# Nanobody replacements against an ASCH domain-containing protein

The target is an ASCH domain-containing protein from Actinomycetes.

Target sequence: MNSSFQVEEFYRSCRAANAGLPDNTPEAWAFGATPQLADELLALVQSGVKTATASSLWDYEAAEDPVPKVGELSIILDGRGIPRVLIETTSVEVMPFEDVPASHAHAEGEGDRTLKYWREVHEHYWRTYSESPRGFEPGMPVVCEQFQVLHGAD

Starting nanobody, numbered sequentially along the chain: QVQLVESGGGLVQAGGSLRLSCAASGFTSSNYRSAWFRRAPGKEREFVAAIGSSGKRTYYTDSVKGRFTISRDHAKNTVSLQMNSLRPEDTAVYYCARGSRRSIFGNEFIFAYWGQGTRVTVSA

A model of the two together, with the target as the first chain:
């Protein structure tokens, strides 16, 4: 219920540790679409296994939202909505789903970290949760991001 | 410092209308998605409606489609929910939520900011 206070307090702690961070509180969000998946993917980030994420460009276009940019900060929430890490986007590349390389799948850190697993999970994800009416297609433009943890990692 | 404040709740007879408003303050970006959720007595909070940051895309739970309209006013930094043809089962505390553009509509765990709620009571 008071997650907004926790996000603001978390960011104050980030700024106390790094005075160079901007005054405005970054967007706060969770990986995945369920509390369980949010916890699992966050654990991968905290352990250093997950350093990349992917999203559908069509979803940004459908909402008329800007795509992420290099240098963008994000506060990552766990499955209970509690802020746990601050990340910075270090790379953004848009490419067709079918062209996403095995190196990206490995950096996302899910399952056995193979491209085959990544494709299966992400096809299912976008068929289930995409906000765009186009849903999933092998040629869909995927926004591939790399990131680093700035605060909250061991 | 950041705050969402709902208003416009009250008591209304079935078939009537109410307009809820959500005022946002302390936020430095308007690039957020907004939503309304509600919690009926003894029930879990459920998704009602959502609107994208530009105001052009809207989503509704099935039970309110055609009766409720979500809208936003960027100049006033407010989001509204027009509720028409109200039914007793619409009785609930209504919460305004604001989340990242990366949020998936309908999943309350990805909305980081919530108001305190405004009570709507629909009498038979």
């Amino acid at each position: 219920m008071n997650s907004s206070f926790q996000v603001e307090e978390f960011y104050r702690s980030c700024r106390a540790a790094n005075a160079g961070l901007p005054d405005n509180t970054p967007e706060a969000w969770a990986f995945g679409a369920t509390p369980q998946l949010a916890d699992e993917l966050l654990a991968l980030v905290q352990s250093g296994v997950k350093t990349a994420t992917a999203s559908s460009l069509w979803d940004y276009e459908a909402a008329e939202d800007p795509v992420p940019k290099v240098g963008e900060l994000s506060i990552i929430l766990d499955g209970r909505g509690i802020p746990r890490v601050l990340i910075e986007t270090t790379s953004v590349e848009v490419m067709p789903f079918e062209d996403v390389p095995a190196s990206h799948a490995h950096a996302e850190g899910e399952g056995d970290r193979t491209l085959k697993y990544w494709r299966e999970v992400h096809e299912h994800y976008w068929r289930t949760y995409s906000e765009s009416p186009r849903g999933f297609e092998p040629g869909m433009p995927v926004v591939c991001e790399q990131f680093q943890v700035l605060h909250g990692a061991d | 410092q950041v705050q969402l404040v709902e208003s416009g709740g009250g008591l209304v007879q079935a078939g009537g209308s109410l307009r809820l408003s959500c005022a946002a303050s302390g936020f430095t970006s308007s690039n957020y998605r907004s939503a309304w959720f509600r919690r009926a007595p003894g029930k879990e909070r459920e998704f009602v409606a959502a609107i994208g940051s530009s105001g052009k895309r809207t989503y509704y739970t099935d039970s309110v489609k055609g009766r409720f309209t979500i809208s936003r006013d960027h100049a006033k930094n407010t989001v509204s929910l027009q509720m028409n043809s109200l039914r007793p089962e619409d009785t609930a505390v209504y919460y305004c939520a604001r989340g990242s553009r990366r949020s998936i509509f309908g999943n309350e765990f990805i909305f980081a900011y919530w108001g305190q709620g405004t009570r709507v009571t629909v009498s038979a």

All structures and binding changes here come from a prediction model and have not been measured.

## 1. Thr28→Val + Ser100→Asn

Thr28→Val + Ser100→Asn is predicted to weaken binding. In the nanobody's CDR1, valine rests against target Asn24 as threonine does. In CDR3, Asn100 stays against target Glu27 and Trp29 but lacks serine's hydrogen bond to Glu27, and binder Arg101 loses its salt bridge to that glutamate. The starting nanobody remains the parent sequence.

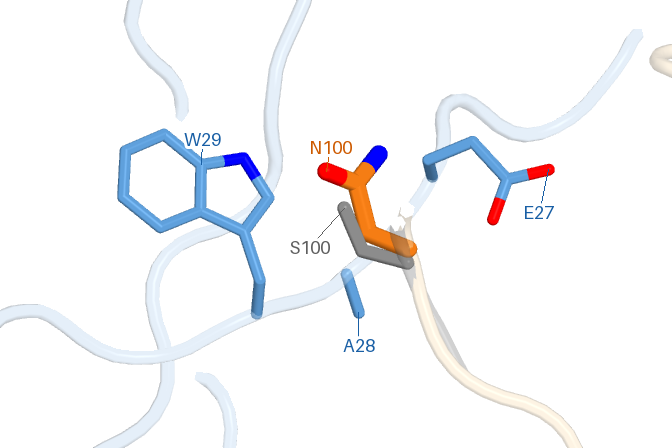
Ser100→Asn, with the old side chain gray, the new one orange and target Glu27, Ala28 and Trp29 blue. Each close-up shows one of several predicted models, with close polar atoms joined by dashes; the text goes by what most predictions agree on, which may be fewer bonds.

## 2. Phe105→Asn + Phe109→Ile

Predicted affinity falls with Phe105→Asn + Phe109→Ile. In the parent sequence, these CDR3 rings lie on the target, Phe105 against Glu131 and Phe109 against Pro35 and Gly79. Asn105 finds no lasting partner, Ile109 only grazes target Ala33, and the nanobody shifts. Lost packing is a plausible cause, and neither replacement is kept.

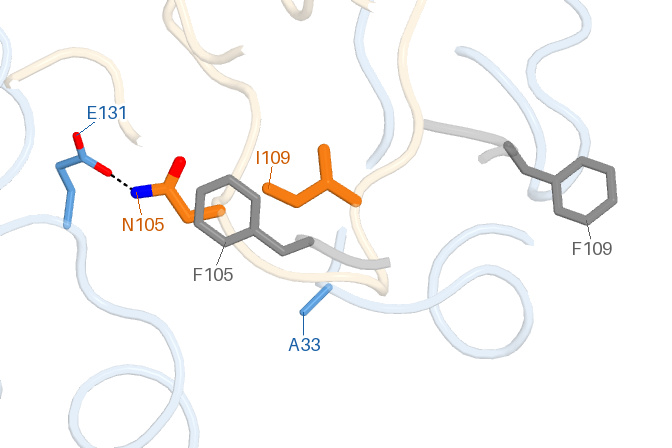
Phe105→Asn + Phe109→Ile near target Ala33 and Glu131, with the old binder overlaid on the new pose.

## 3. Ser100→Trp + Ala112→Gln

Ser100→Trp + Ala112→Gln is predicted to weaken binding greatly and is dropped. The bulky tryptophan gives up the hydrogen bond to target Glu27. Gln112, later in CDR3, reaches target Ala28 and Leu77 but loses alanine's backbone-to-backbone hydrogen bond with target Ser4. The salt bridge from binder Arg102 to target Glu72 also disappears.

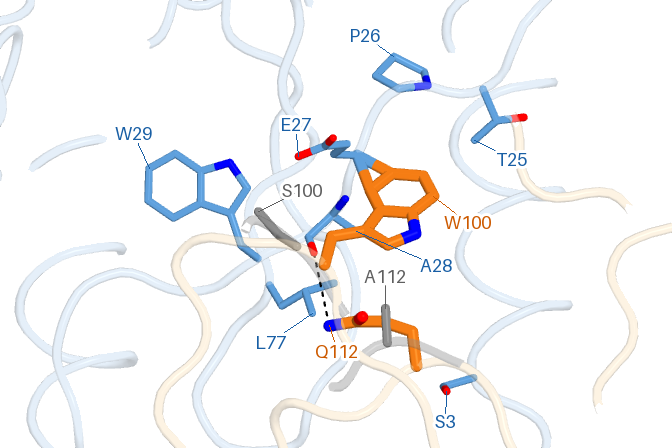
Ser100→Trp + Ala112→Gln among target Ser3, Glu27, Ala28, Trp29 and Leu77.

## 4. Ser53→Lys + Tyr59→His

With Ser53→Lys + Tyr59→His in CDR2, predicted affinity falls. Lysine turns serine's hydrogen bond to target Asp65 into a salt bridge, while His59 loses tyrosine's faint contact with target Glu131. The pose moves and binder Arg33 loses its own bridge to Asp65, so the new charge pair may simply displace an existing one. The parent sequence stands.

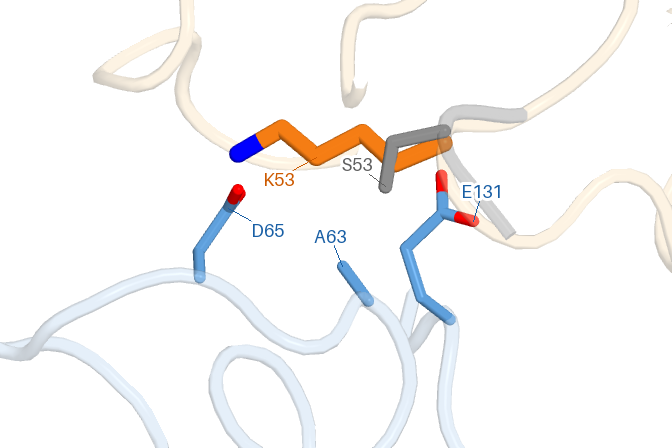
Ser53→Lys beside target Ala63, Asp65 and Glu131, with the old binder overlaid on the new pose.

## 5. Thr28→Ala + Ser100→Leu + Phe109→Met

Predicted affinity falls steeply for Thr28→Ala + Ser100→Leu + Phe109→Met, which is discarded. The candidate cannot be placed reliably on the target, so its contacts offer no explanation. Chemically, leucine cannot reproduce serine's side-chain hydrogen bond to target Glu27.

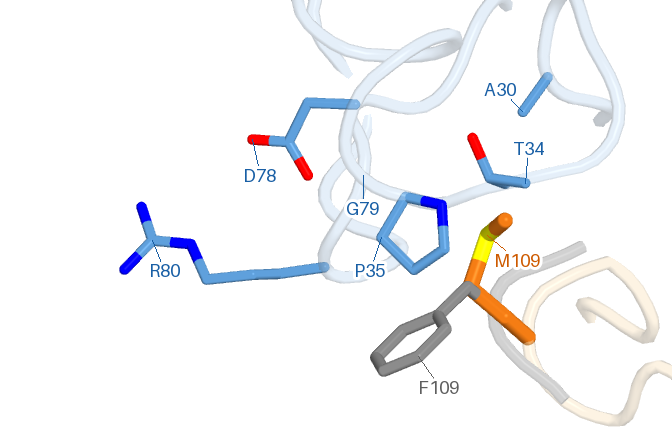
Phe109→Met with target Ala30, Thr34, Pro35 and Gly79.

## 6. Arg101→Leu + Phe105→Ile

Arg101→Leu + Phe105→Ile is predicted to weaken binding. Arg101 in CDR3 forms salt bridges with target Glu27 and Glu72 and hydrogen-bonds to the backbone of target Pro66. Leucine still touches target Tyr60 and Asp65 but offers this acidic patch no positive charge. Ile105 only brushes target Glu131. Neither replacement is retained.

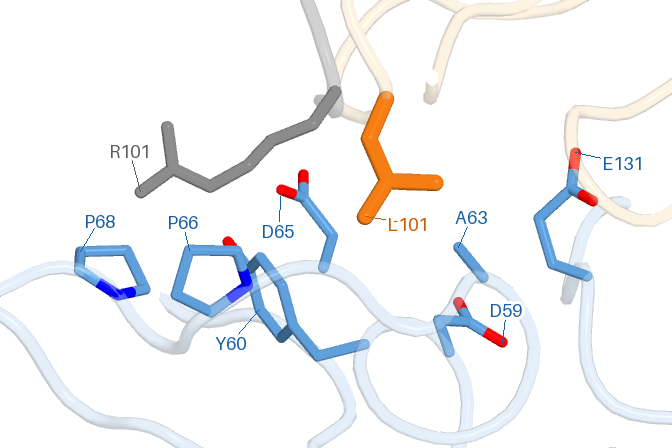
Arg101→Leu near target Tyr60, Ala63, Asp65 and Pro66.

## 7. Ile110→Val + Phe111→Tyr

Ile110→Val + Phe111→Tyr is predicted to strengthen binding. At these CDR3 positions, valine meets target Ala30 more lightly than isoleucine, and tyrosine skims target Ser3 just as phenylalanine does. Elsewhere, binder Ile104 gains contact with target Tyr129 and binder Arg101 leaves target Tyr60. The contacts do not clearly explain the gain. This candidate becomes the parent sequence.

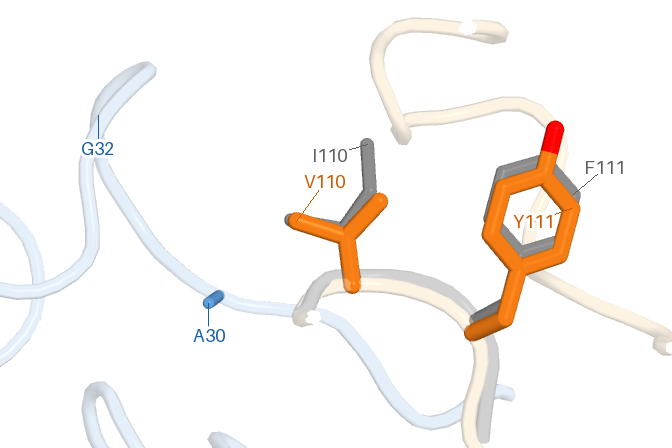
Ile110→Val + Phe111→Tyr with target Ala30 and Gly32.

## 8. Ala112→Leu

Predicted affinity falls with Ala112→Leu, so alanine stays. Leucine reaches target Trp29 and Leu77 but, like glutamine earlier, loses the backbone bond with target Ser4. Binder Tyr113 and Trp114 also lose their hydrogen bonds to target Glu8 and Ser4, respectively. A long side chain here probably pushes this stretch away from the target's N-terminal helix.

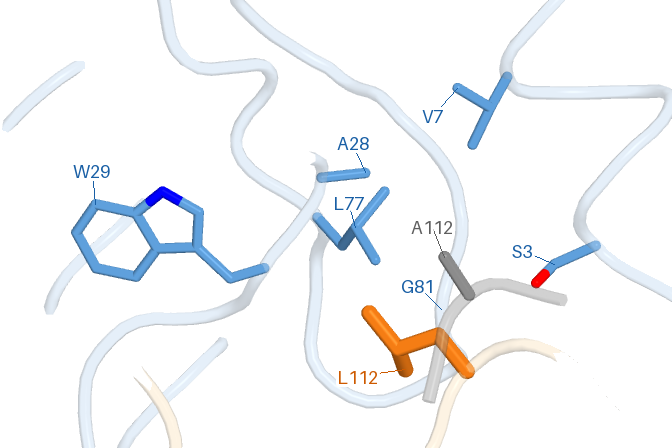
Ala112→Leu among target Ser3, Val7, Trp29 and Leu77.

## 9. Ile104→Leu

Predicted affinity rises with Ile104→Leu, which joins the parent sequence. This CDR3 residue keeps its contacts with target Ala33 and Tyr129 and trades target Tyr125 for Glu131. Binder Tyr59 now hydrogen-bonds to Glu131, and binder Val110 settles against target Ala30. Since the side chains are isomers, the benefit likely comes from shape.

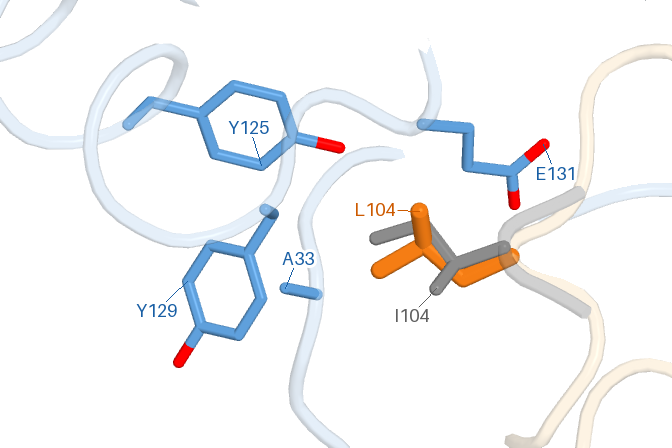
Ile104→Leu with target Ala33, Tyr125, Tyr129 and Glu131.

## 10. Arg102→Trp + Phe109→Leu + Tyr113→Lys

Arg102→Trp + Phe109→Leu + Tyr113→Lys is predicted to weaken binding sharply and is set aside. In the parent sequence, Arg102 pairs with target Glu72 and Glu145, Phe109 covers the patch around target Pro35, and Tyr113 lies along target Ser4, Val7 and Glu8. The candidate has no trustworthy modelled pose, and the loss cannot be assigned to any one of these CDR3 replacements.

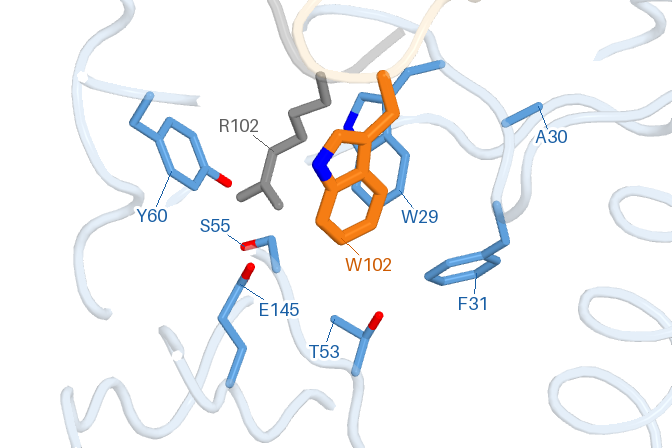
Arg102→Trp near target Trp29, Tyr60 and Glu145.

## 11. Arg33→Lys

Arg33→Lys leaves predicted affinity about the same. Lysine preserves this CDR1 position's salt bridge to target Glu131, suggesting that either positive side chain serves, although binder Tyr59 loses its hydrogen bond to that glutamate. The parent sequence keeps arginine.

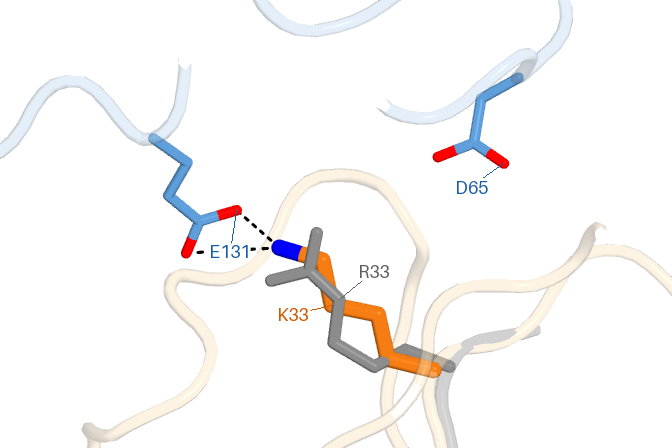
Arg33→Lys beside target Asp65 and Glu131.

## 12. Leu104→Asn + Ala112→Pro

Predicted binding is essentially unchanged by Leu104→Asn + Ala112→Pro. Asparagine has only glancing contact with target Tyr129 and Glu131, where leucine packs against them. Proline preserves the backbone bond with target Ser4. The replacements could each be neutral or could offset one another, and the candidate is not adopted.

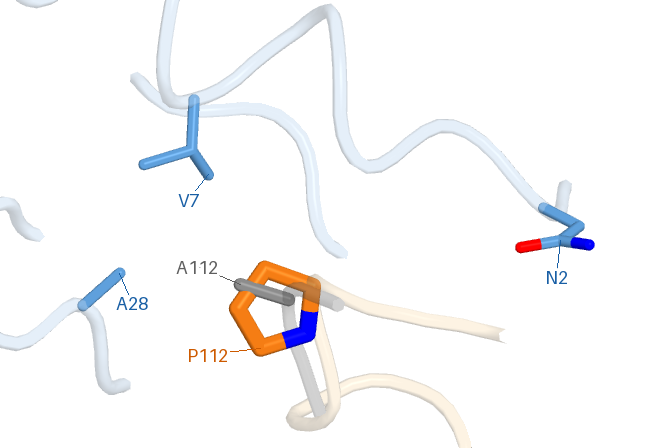
Ala112→Pro with target Asn2, Val7 and Ala28.

## 13. Asn107→Gln + Ala112→Pro

Asn107→Gln + Ala112→Pro is predicted to strengthen binding, and both are carried forward. Gln107 in CDR3 keeps asparagine's hydrogen bond to the backbone of target Ala33. Pro112 holds the Ser4 bond and adds packing against target Val7. New hydrogen bonds join binder Arg102 to target Tyr60 and binder Ser103 to the backbone of target Ala30, while binder Phe105 loses its backbone bond to target Glu131. Proline may steady the loop, but no candidate tests it alone.

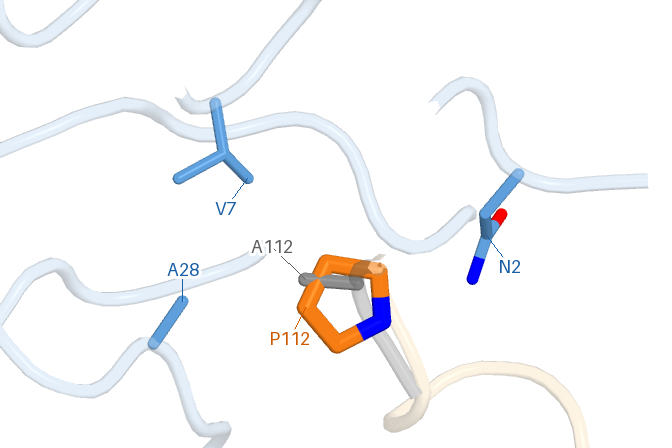
Ala112→Pro near target Asn2, Val7 and Ala28.

## 14. Gly52→Ser + Phe105→Pro + Gly106→Asn

With Gly52→Ser + Phe105→Pro + Gly106→Asn, predicted affinity rises, giving a new parent sequence. Ser52 in CDR2 gains contact with target Ala63, and Pro105 stays against target Glu131. Asn106, like glycine, has no stable partner, and binder Gln107 loses its bond to target Ala33. Removing glycines and adding proline may make the loops less flexible, though the individual effects are unresolved.

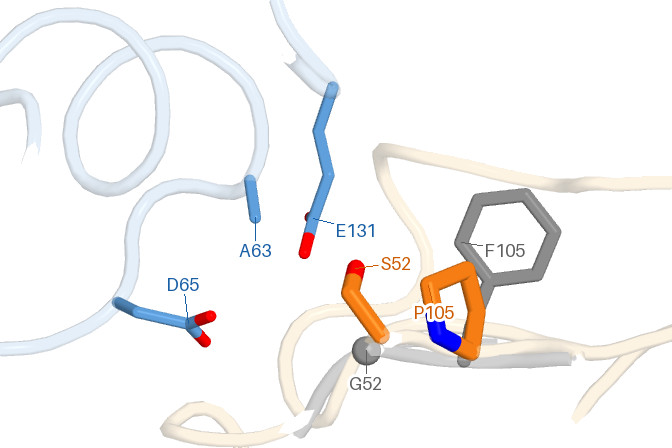
Gly52→Ser + Phe105→Pro with target Ala63, Asp65 and Glu131.

## 15. Ser100→Met

Predicted affinity falls sharply with Ser100→Met, so serine remains. Methionine still touches target Glu27 but loses the hydrogen bond to it and the packing against target Trp29. Binder Arg102 also loses its salt bridge to target Glu72. This lone replacement suggests that the site needs a small hydrogen-bonding residue, consistent with the asparagine, tryptophan and leucine candidates.

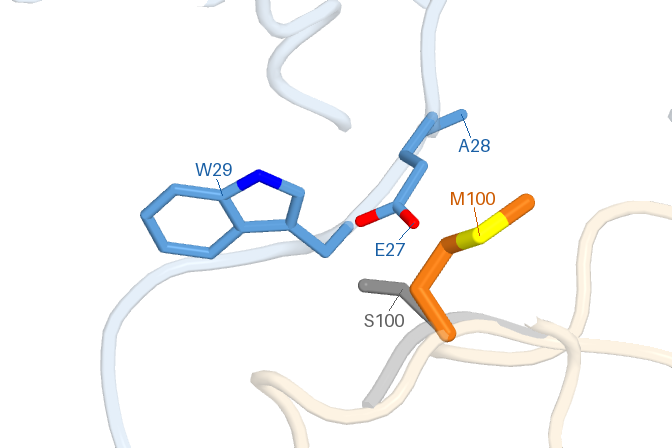
Ser100→Met beside target Glu27, Ala28 and Trp29.

## 16. Tyr59→Lys

Tyr59→Lys makes little difference to predicted affinity and is not kept. Tyrosine lies against target Glu131 and hydrogen-bonds to it, whereas lysine makes no persistent contact. Those tyrosine contacts therefore appear dispensable.

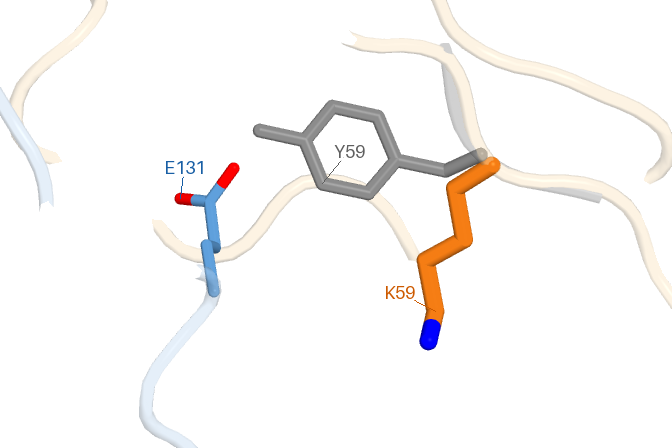
Tyr59→Lys with target Glu131.

## The resulting design

Candidate 14 is the best overall, with predicted binding far stronger than the start and a confidently modelled interface. It carries Gly52→Ser + Ile104→Leu + Phe105→Pro + Gly106→Asn + Asn107→Gln + Ile110→Val + Phe111→Tyr + Ala112→Pro.

Its sequence: QVQLVESGGGLVQAGGSLRLSCAASGFTSSNYRSAWFRRAPGKEREFVAAISSSGKRTYYTDSVKGRFTISRDHAKNTVSLQMNSLRPEDTAVYYCARGSRRSLPNQEFVYPYWGQGTRVTVSA

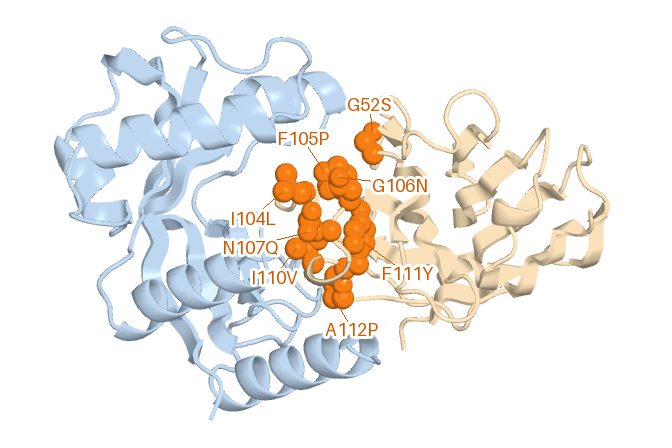
The whole final complex, with the target pale blue, the binder pale orange and side chains that differ from the start as orange spheres.

## What this target wants from a binder

The predictions favor an interface carried mainly by CDR3. Small, polar Ser100 fits against target Glu27 and Trp29, while Arg101 and Arg102 supply positive charge to target Glu27, Glu72 and Glu145. Around them, the favored design packs Leu104 against target Ala33 and Tyr129, Pro105 against Glu131, and aromatic Phe109 around Pro35. At the target's N-terminal helix, compact alanine or proline at binder position 112 preserves the backbone bond to Ser4, with binder Tyr113 bonding to Glu8. Binder positions 33 and 59 each tolerate lysine.

The predictions disfavor larger residues at position 100 and long side chains at 112, even ones that add packing. Candidates replacing Arg101, Arg102, Phe109 or Tyr113 also lose predicted affinity, so these residues seem worth preserving, although each is changed only alongside other replacements.